Nanobody design against a PqqD family protein

The target is a PqqD family protein from an Oscillospiraceae bacterium, possibly one domain of a longer chain.

Target sequence: MPPWWPFRECKRRIDMIRSDEFIKRKIGTQFVIVAVGTASKKFSGMISVNSTGSFIWDQLEKNITMDELVAALTDYYDIDAETARRDAEGFVDTLKGVGAIAE

The site centres on the target's G45–V49 strand and R86–V98 helix, with neighbouring loops and helices at its edges. The binder is a 117-residue nanobody.

Starting sequence: EVQLVESGGGLVQPGGSLRLSCAASGGTSPNYSLGWFRQAPGKEREFVAAISGRREIRAYADSVKGRFTISADNSKNTAYLQMNSLKPEDTAVYYCAKFKYNGRPDWGQGTLVTVSS

Backbone model:
Amino acid sequence: MPPWWPFRECKRRIDMIRSDEFIKRKIGTQFVIVAVGTASKKFSGMISVNSTGSFIWDQLEKNITMDELVAALTDYYDIDAETARRDAEGFVDTLKGVGAIAE
Amino acid sequence: EVQLVESGGGLVQPGGSLRLSCAASGGTSPNYSLGWFRQAPGKEREFVAAISGRREIRAYADSVKGRFTISADNSKNTAYLQMNSLKPEDTAVYYCAKFKYNGRPDWGQGTLVTVSS
């Protein structure tokens, strides 16, 4: 059963935290997220993120709700809450799909 | 609930190209974020590529990097997978999926890609 294939619900919480089996590395002016440890045997690929994605990844180091993440974005960037939510939801949705969000 | 319809699959010779499409409908969001997965007969479904709707993130499996390109046209609620330099090991049913941080993914029905002489 693939680890990135969530066919059964494990949690009903609204908070999120990144998996500690994925790490961010800087390559030149870009950031990549790669699987390490056991996850590297299940996910063999490269996740490229822009500066906004890198910021969101950092916020996910500790448990955070979507509302808190949106507030962090509007506090750090000159963007409205609607834009911040679209960015955050899209990024976290994609991370969930590749298995980089802890259950 | 969003409904996803894949298209563009078919029979192609090794070295050929195909472009898959995933059209989204019935959802509440005009922006589009998705992943592509594939499943060959007798194998587990595996990750191929993913993109966020605002392009903060792009991801590719090592097996397709450099050959496949994921893109999106948010005005058409459609995402694409351009597959170049196709190999027999790319033969599979290709599924698009929309991931949700707070729920189960929405999956399409799949489109068959056969790479054979």

All structures and binding outcomes here come from computation, not measurement. Numbering runs sequentially along each chain rather than by an antibody scheme. Each mutant is a binder variant, made from and compared with the reference, the best design so far.

1. I57G, in CDR2, sharply decreases predicted affinity. Binder I57 sits against target I47, V49, F91, T94 and L95, a largely hydrophobic patch between strand and helix. Glycine has no side chain to fill it, which probably explains why the mutant has no reliable pose.

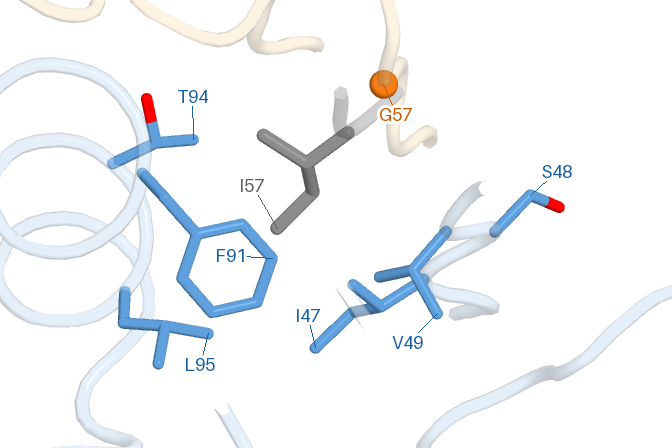
Close-up of I57G laid onto the reference pose, with the old side chain gray, the new residue orange and target I47, V49, F91, T94 and L95 blue. These views use one predicted model apiece and draw its polar contacts as dashes; some don't hold up in repeat predictions, and the text doesn't count them.

2. With A50G in CDR2 and F99Y and Y101L in CDR3, predicted affinity decreases steeply. In the reference, binder A50 grazes target T94, F99 rests on target D93 and G97, and Y101 covers target M16, M66, E89 and V92. Leucine offers less reach than tyrosine, but the mutant's placement is uncertain and no single edit can be blamed.

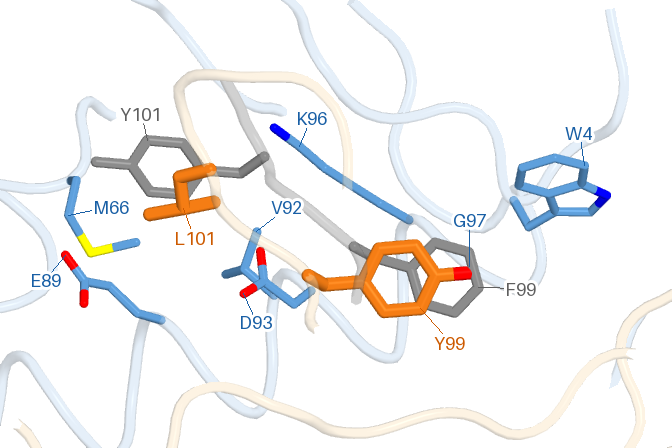
Y101L and F99Y with target M66, E89, V92, D93 and G97.

3. R55G and E56L, both in CDR2, increase predicted affinity. Binder E56 lies close to target D87, a like charge. Leucine removes that likely repulsion, keeps the backbone hydrogen bond to target N50 and adds packing on target T52. Position 55 only brushes target N50 either way, and binder D62 loses its hydrogen bonds to target S44. Neither edit is isolated, and both enter the reference.

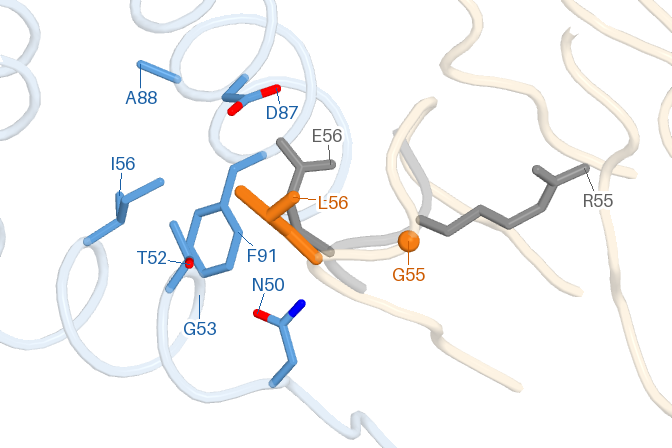
E56L and R55G with target N50, T52 and D87.

4. Combining L56R in CDR2 with Y101L and R104N in CDR3 greatly decreases predicted affinity. Charge replaces the leucine lying on target T52 and D87, and the tyrosine's broad contact surface is again removed. Binder R104 has no steady contact in this reference. Without a dependable pose, the effects cannot be separated.

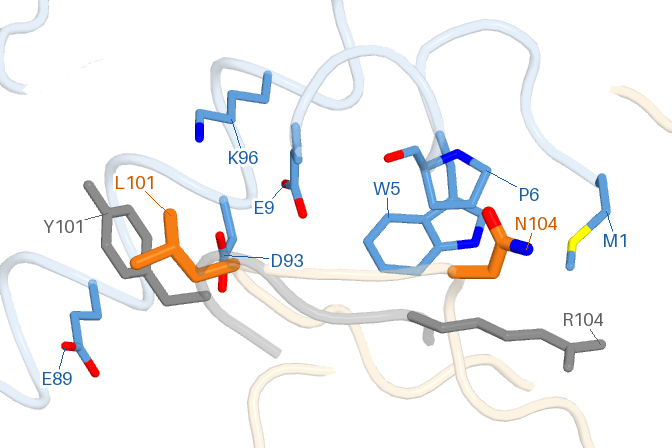
Y101L and R104N laid onto the reference pose, with target E9, E89, D93 and K96.

5. For R54G in CDR2 with K100L and Y101R in CDR3, predicted affinity increases. Binder R101 gives up the tyrosine's hydrophobic contacts but forms salt bridges with target E89 and D93, a plausible gain on this acidic face. Glycine at 54 forfeits a salt bridge to target D87, while position 100 remains peripheral. Binder S33 also gains hydrogen bonds to target T94. All three edits are carried forward and share the credit.

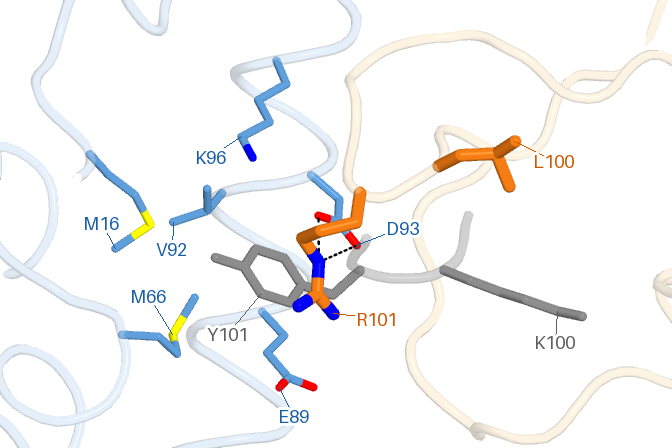
Y101R and K100L with target M16, M66, E89, D93 and K96.

6. S52T and G54P in CDR2, together with R101L in CDR3, bring a large decrease in predicted affinity. Leucine cannot form the salt bridges to target E89 and D93. Threonine adds a branch beside target G90, and proline restricts the backbone near target D87. Any of these might contribute, as no trustworthy pose emerges.

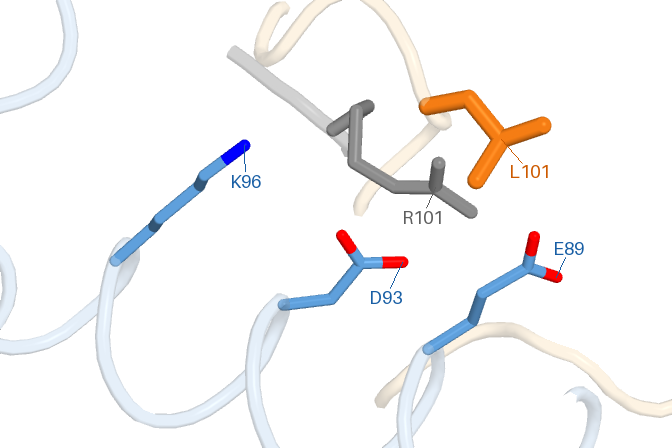
R101L with target E89, D93 and K96.

7. G103Y, in CDR3, decreases predicted affinity. The glycine skims target K96 and G97, whereas the ring finds only a faint contact with target P6. Binder F47 trades target V98 for W4, and binder S33 loses its packing on target D93 and a hydrogen bond to T94. The added bulk seems to disturb other contacts for little return.

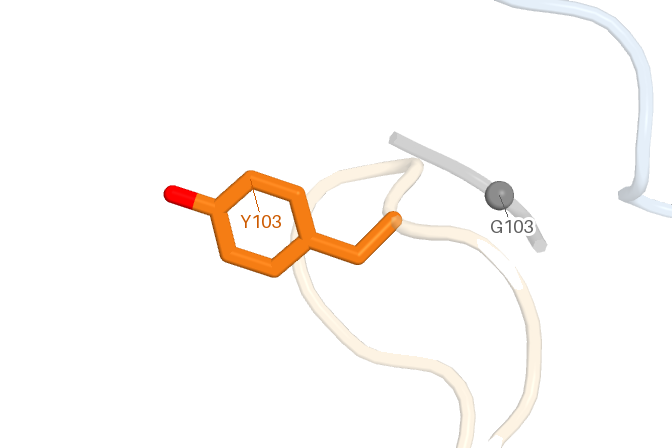
G103Y with the old binder laid onto the new pose and no target residue close enough to draw.

8. With L56F in CDR2, predicted affinity decreases. Both side chains touch target N50, T52, D87 and F91, but the ring loses leucine's contact with target G53. A branched aliphatic group apparently fits here better than a larger, flat one.

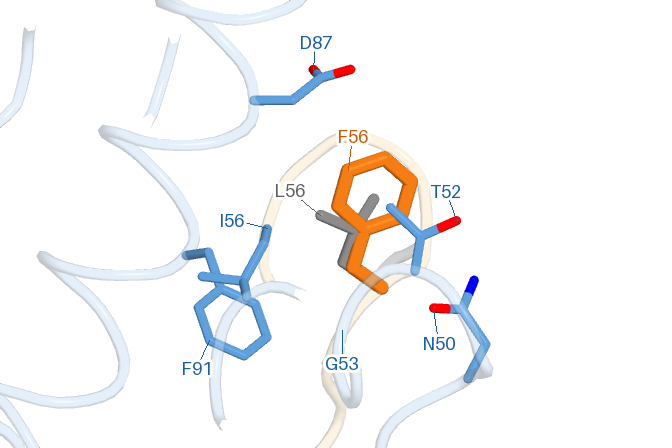
L56F with target N50, T52, G53, D87 and F91.

9. N31D in CDR1, R58K in CDR2 and R101G in CDR3 together decrease predicted affinity. Binder D31 settles against target R86, and K58 keeps the backbone bond to target S48. Glycine at 101 abandons the salt bridges to target E89 and D93, the likeliest cost, though it is not tested alone.

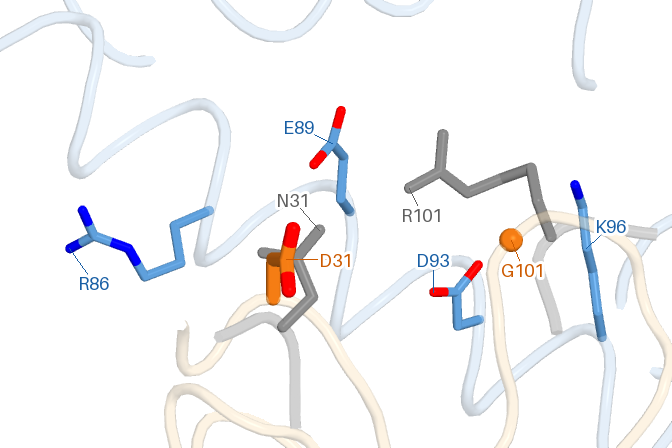
R101G and N31D with target R86, E89, D93 and K96.

10. A59F, in CDR2, causes predicted affinity to decrease markedly. The alanine packs on target I47, between binder residues whose backbones pair with the target strand. There is probably no room for a ring, and the mutant cannot be placed with confidence.

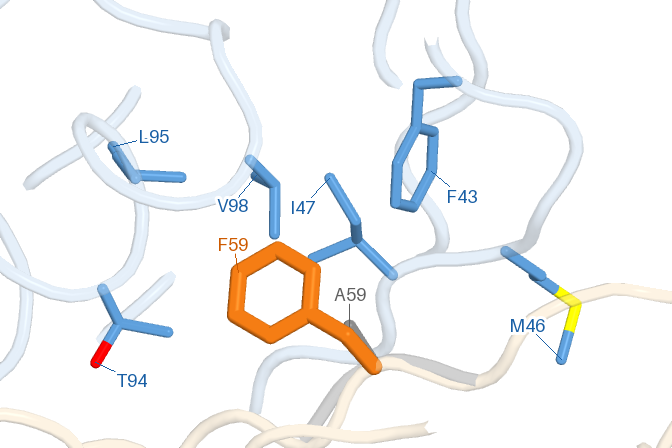
A59F laid onto the reference pose, with target F43, M46, I47 and V98.

11. S52D, in CDR2, increases predicted affinity and joins the reference. The serine packs on target G90, while aspartate only grazes target G90, F91 and T94. Binder G55 gains a hydrogen bond through its backbone to target N50, and binder S33 loses one to the backbone of target T94. These contacts do not clearly explain the gain.

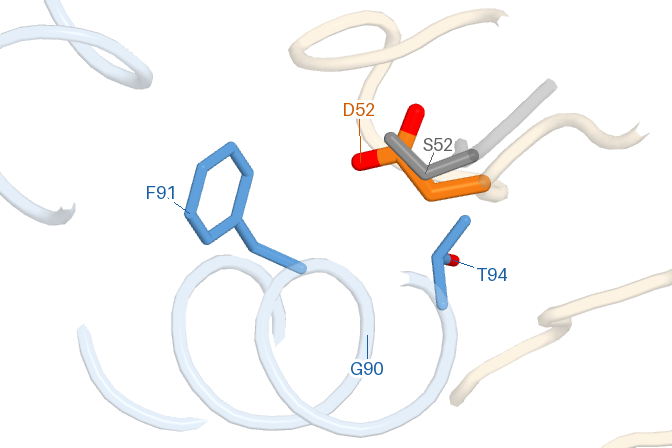
S52D with target G90, F91 and T94.

12. When G54A and L56E in CDR2 are paired with G103R in CDR3, predicted affinity decreases sharply. Glutamate restores negative charge near target D87, and two glycines at the interface rim acquire side chains, one of them positive and near target K96. No convincing pose is found. The starting design holds its pose with E56, so that edit may not be the whole cause.

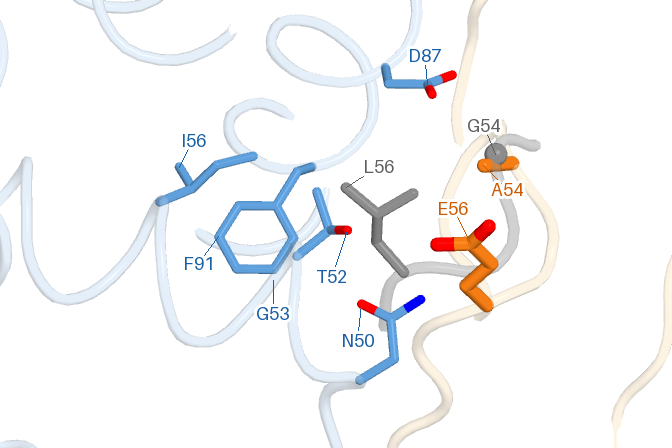
L56E and G54A laid onto the reference pose, with target N50, T52, D87 and F91.

13. F99K, in CDR3, decreases predicted affinity. Lysine forms a salt bridge with target D93 but loses the ring's contact with target G97. The pose shifts, and binder S33 loses contacts with target G90 and D93, as does binder F47 with target V98. The new charge pair apparently cannot make up for the lost packing.

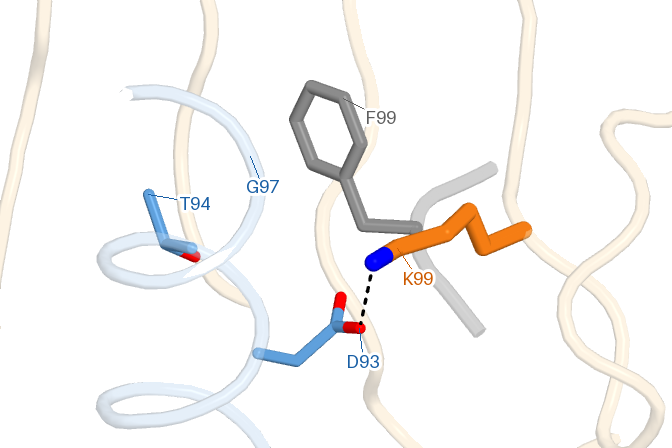
F99K with target D93, T94 and G97.

14. L34M in CDR1 and R58T in CDR2 leave predicted affinity essentially unchanged, and the reference stays. Position 34 has no lasting target contact with either residue. Position 58 bonds to target S48 through its backbone, which threonine supplies as well as arginine.

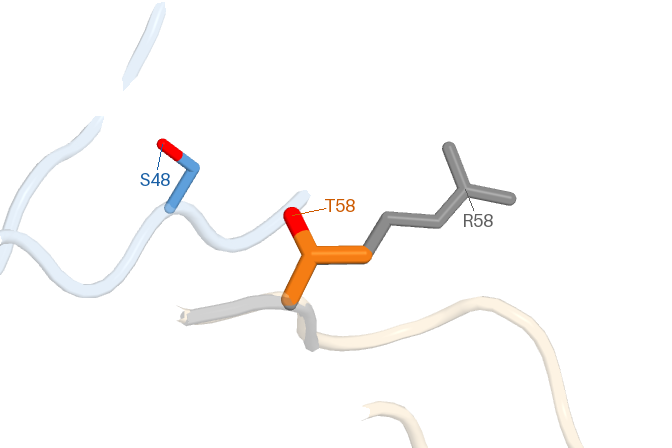
R58T with target S48.

15. S33G in CDR1, L56E in CDR2 and R104N in CDR3 produce a steep decrease in predicted affinity. The edits remove the hydroxyl of binder S33, which hydrogen-bonds to target G90 and T94, put an acid beside target D87, and remove the salt bridge binder R104 now makes with target E9. Each is a plausible cost, but the mutant has no credible pose to judge by.

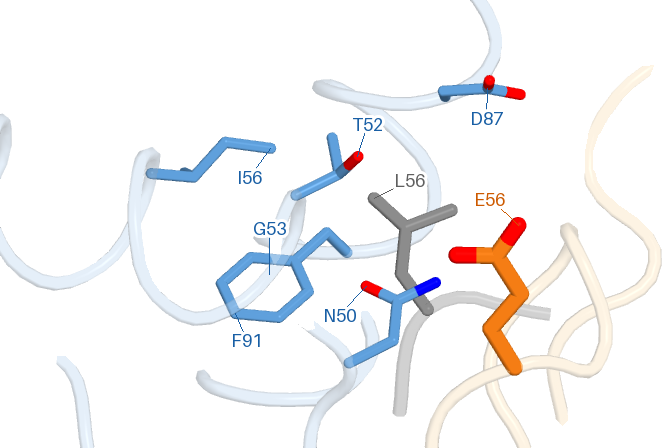
L56E laid onto the reference pose, with target N50, T52, G53, D87 and F91.

16. With F99Y, G103I and R104H, all in CDR3, predicted affinity decreases greatly. Tyrosine keeps the contacts with target D93 and G97 and adds T94, but neither I103 nor H104 engages the target steadily. The salt bridge to target E9 disappears, and binder R101 loses its packing on target E89 and D93 and its hydrogen bond to K96. The edits seem collectively to loosen the loop's hold.

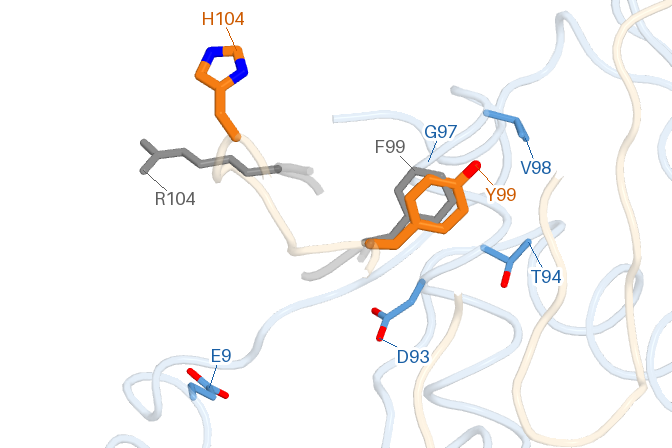
F99Y and R104H with target E9, D93, T94 and G97.

The best design overall is mutant 11, which carries S52D, R54G, R55G, E56L, K100L and Y101R. Its modelled interface is confident, and its predicted affinity is far higher than that of the starting design.

Final sequence: EVQLVESGGGLVQPGGSLRLSCAASGGTSPNYSLGWFRQAPGKEREFVAAIDGGGLIRAYADSVKGRFTISADNSKNTAYLQMNSLKPEDTAVYYCAKFLRNGRPDWGQGTLVTVSS

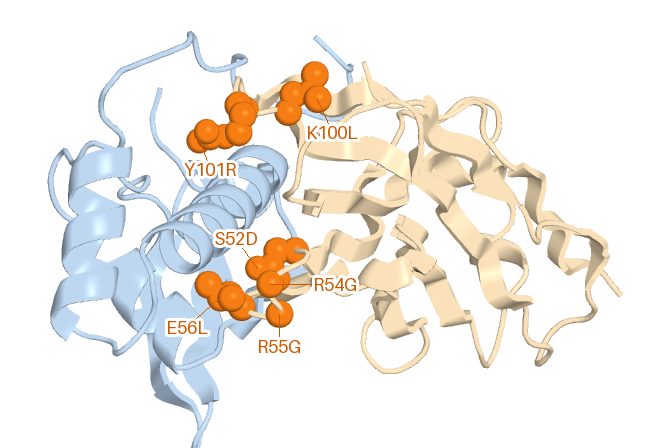
The final complex, with the target pale blue, the binder pale orange and side chains that differ from the start as orange spheres.

The predictions favor a binder whose CDR2 runs along the target strand, with the backbones of positions 56, 58 and 60 bonded to target N50, S48 and M46. Binder I57 supplies hydrophobic bulk between strand and helix, leucine suits 56, and 59 is best kept small, while the side chain at 58 can vary. Aspartate is preferred to serine at 52 for unclear reasons.

Along the target helix, the models favor phenylalanine at binder position 99 and, with less isolated evidence, serine at 33 and arginine at 101 facing target E89 and D93. Binder R104 adds a salt bridge to target E9, and framework F47 covers target F43 and V98. The edits to avoid are glycine at 57, rings at 56, 59 or 103, and lysine at 99. Charge at 56 and leucine at 101 also look unfavorable, although both are tested only in combination.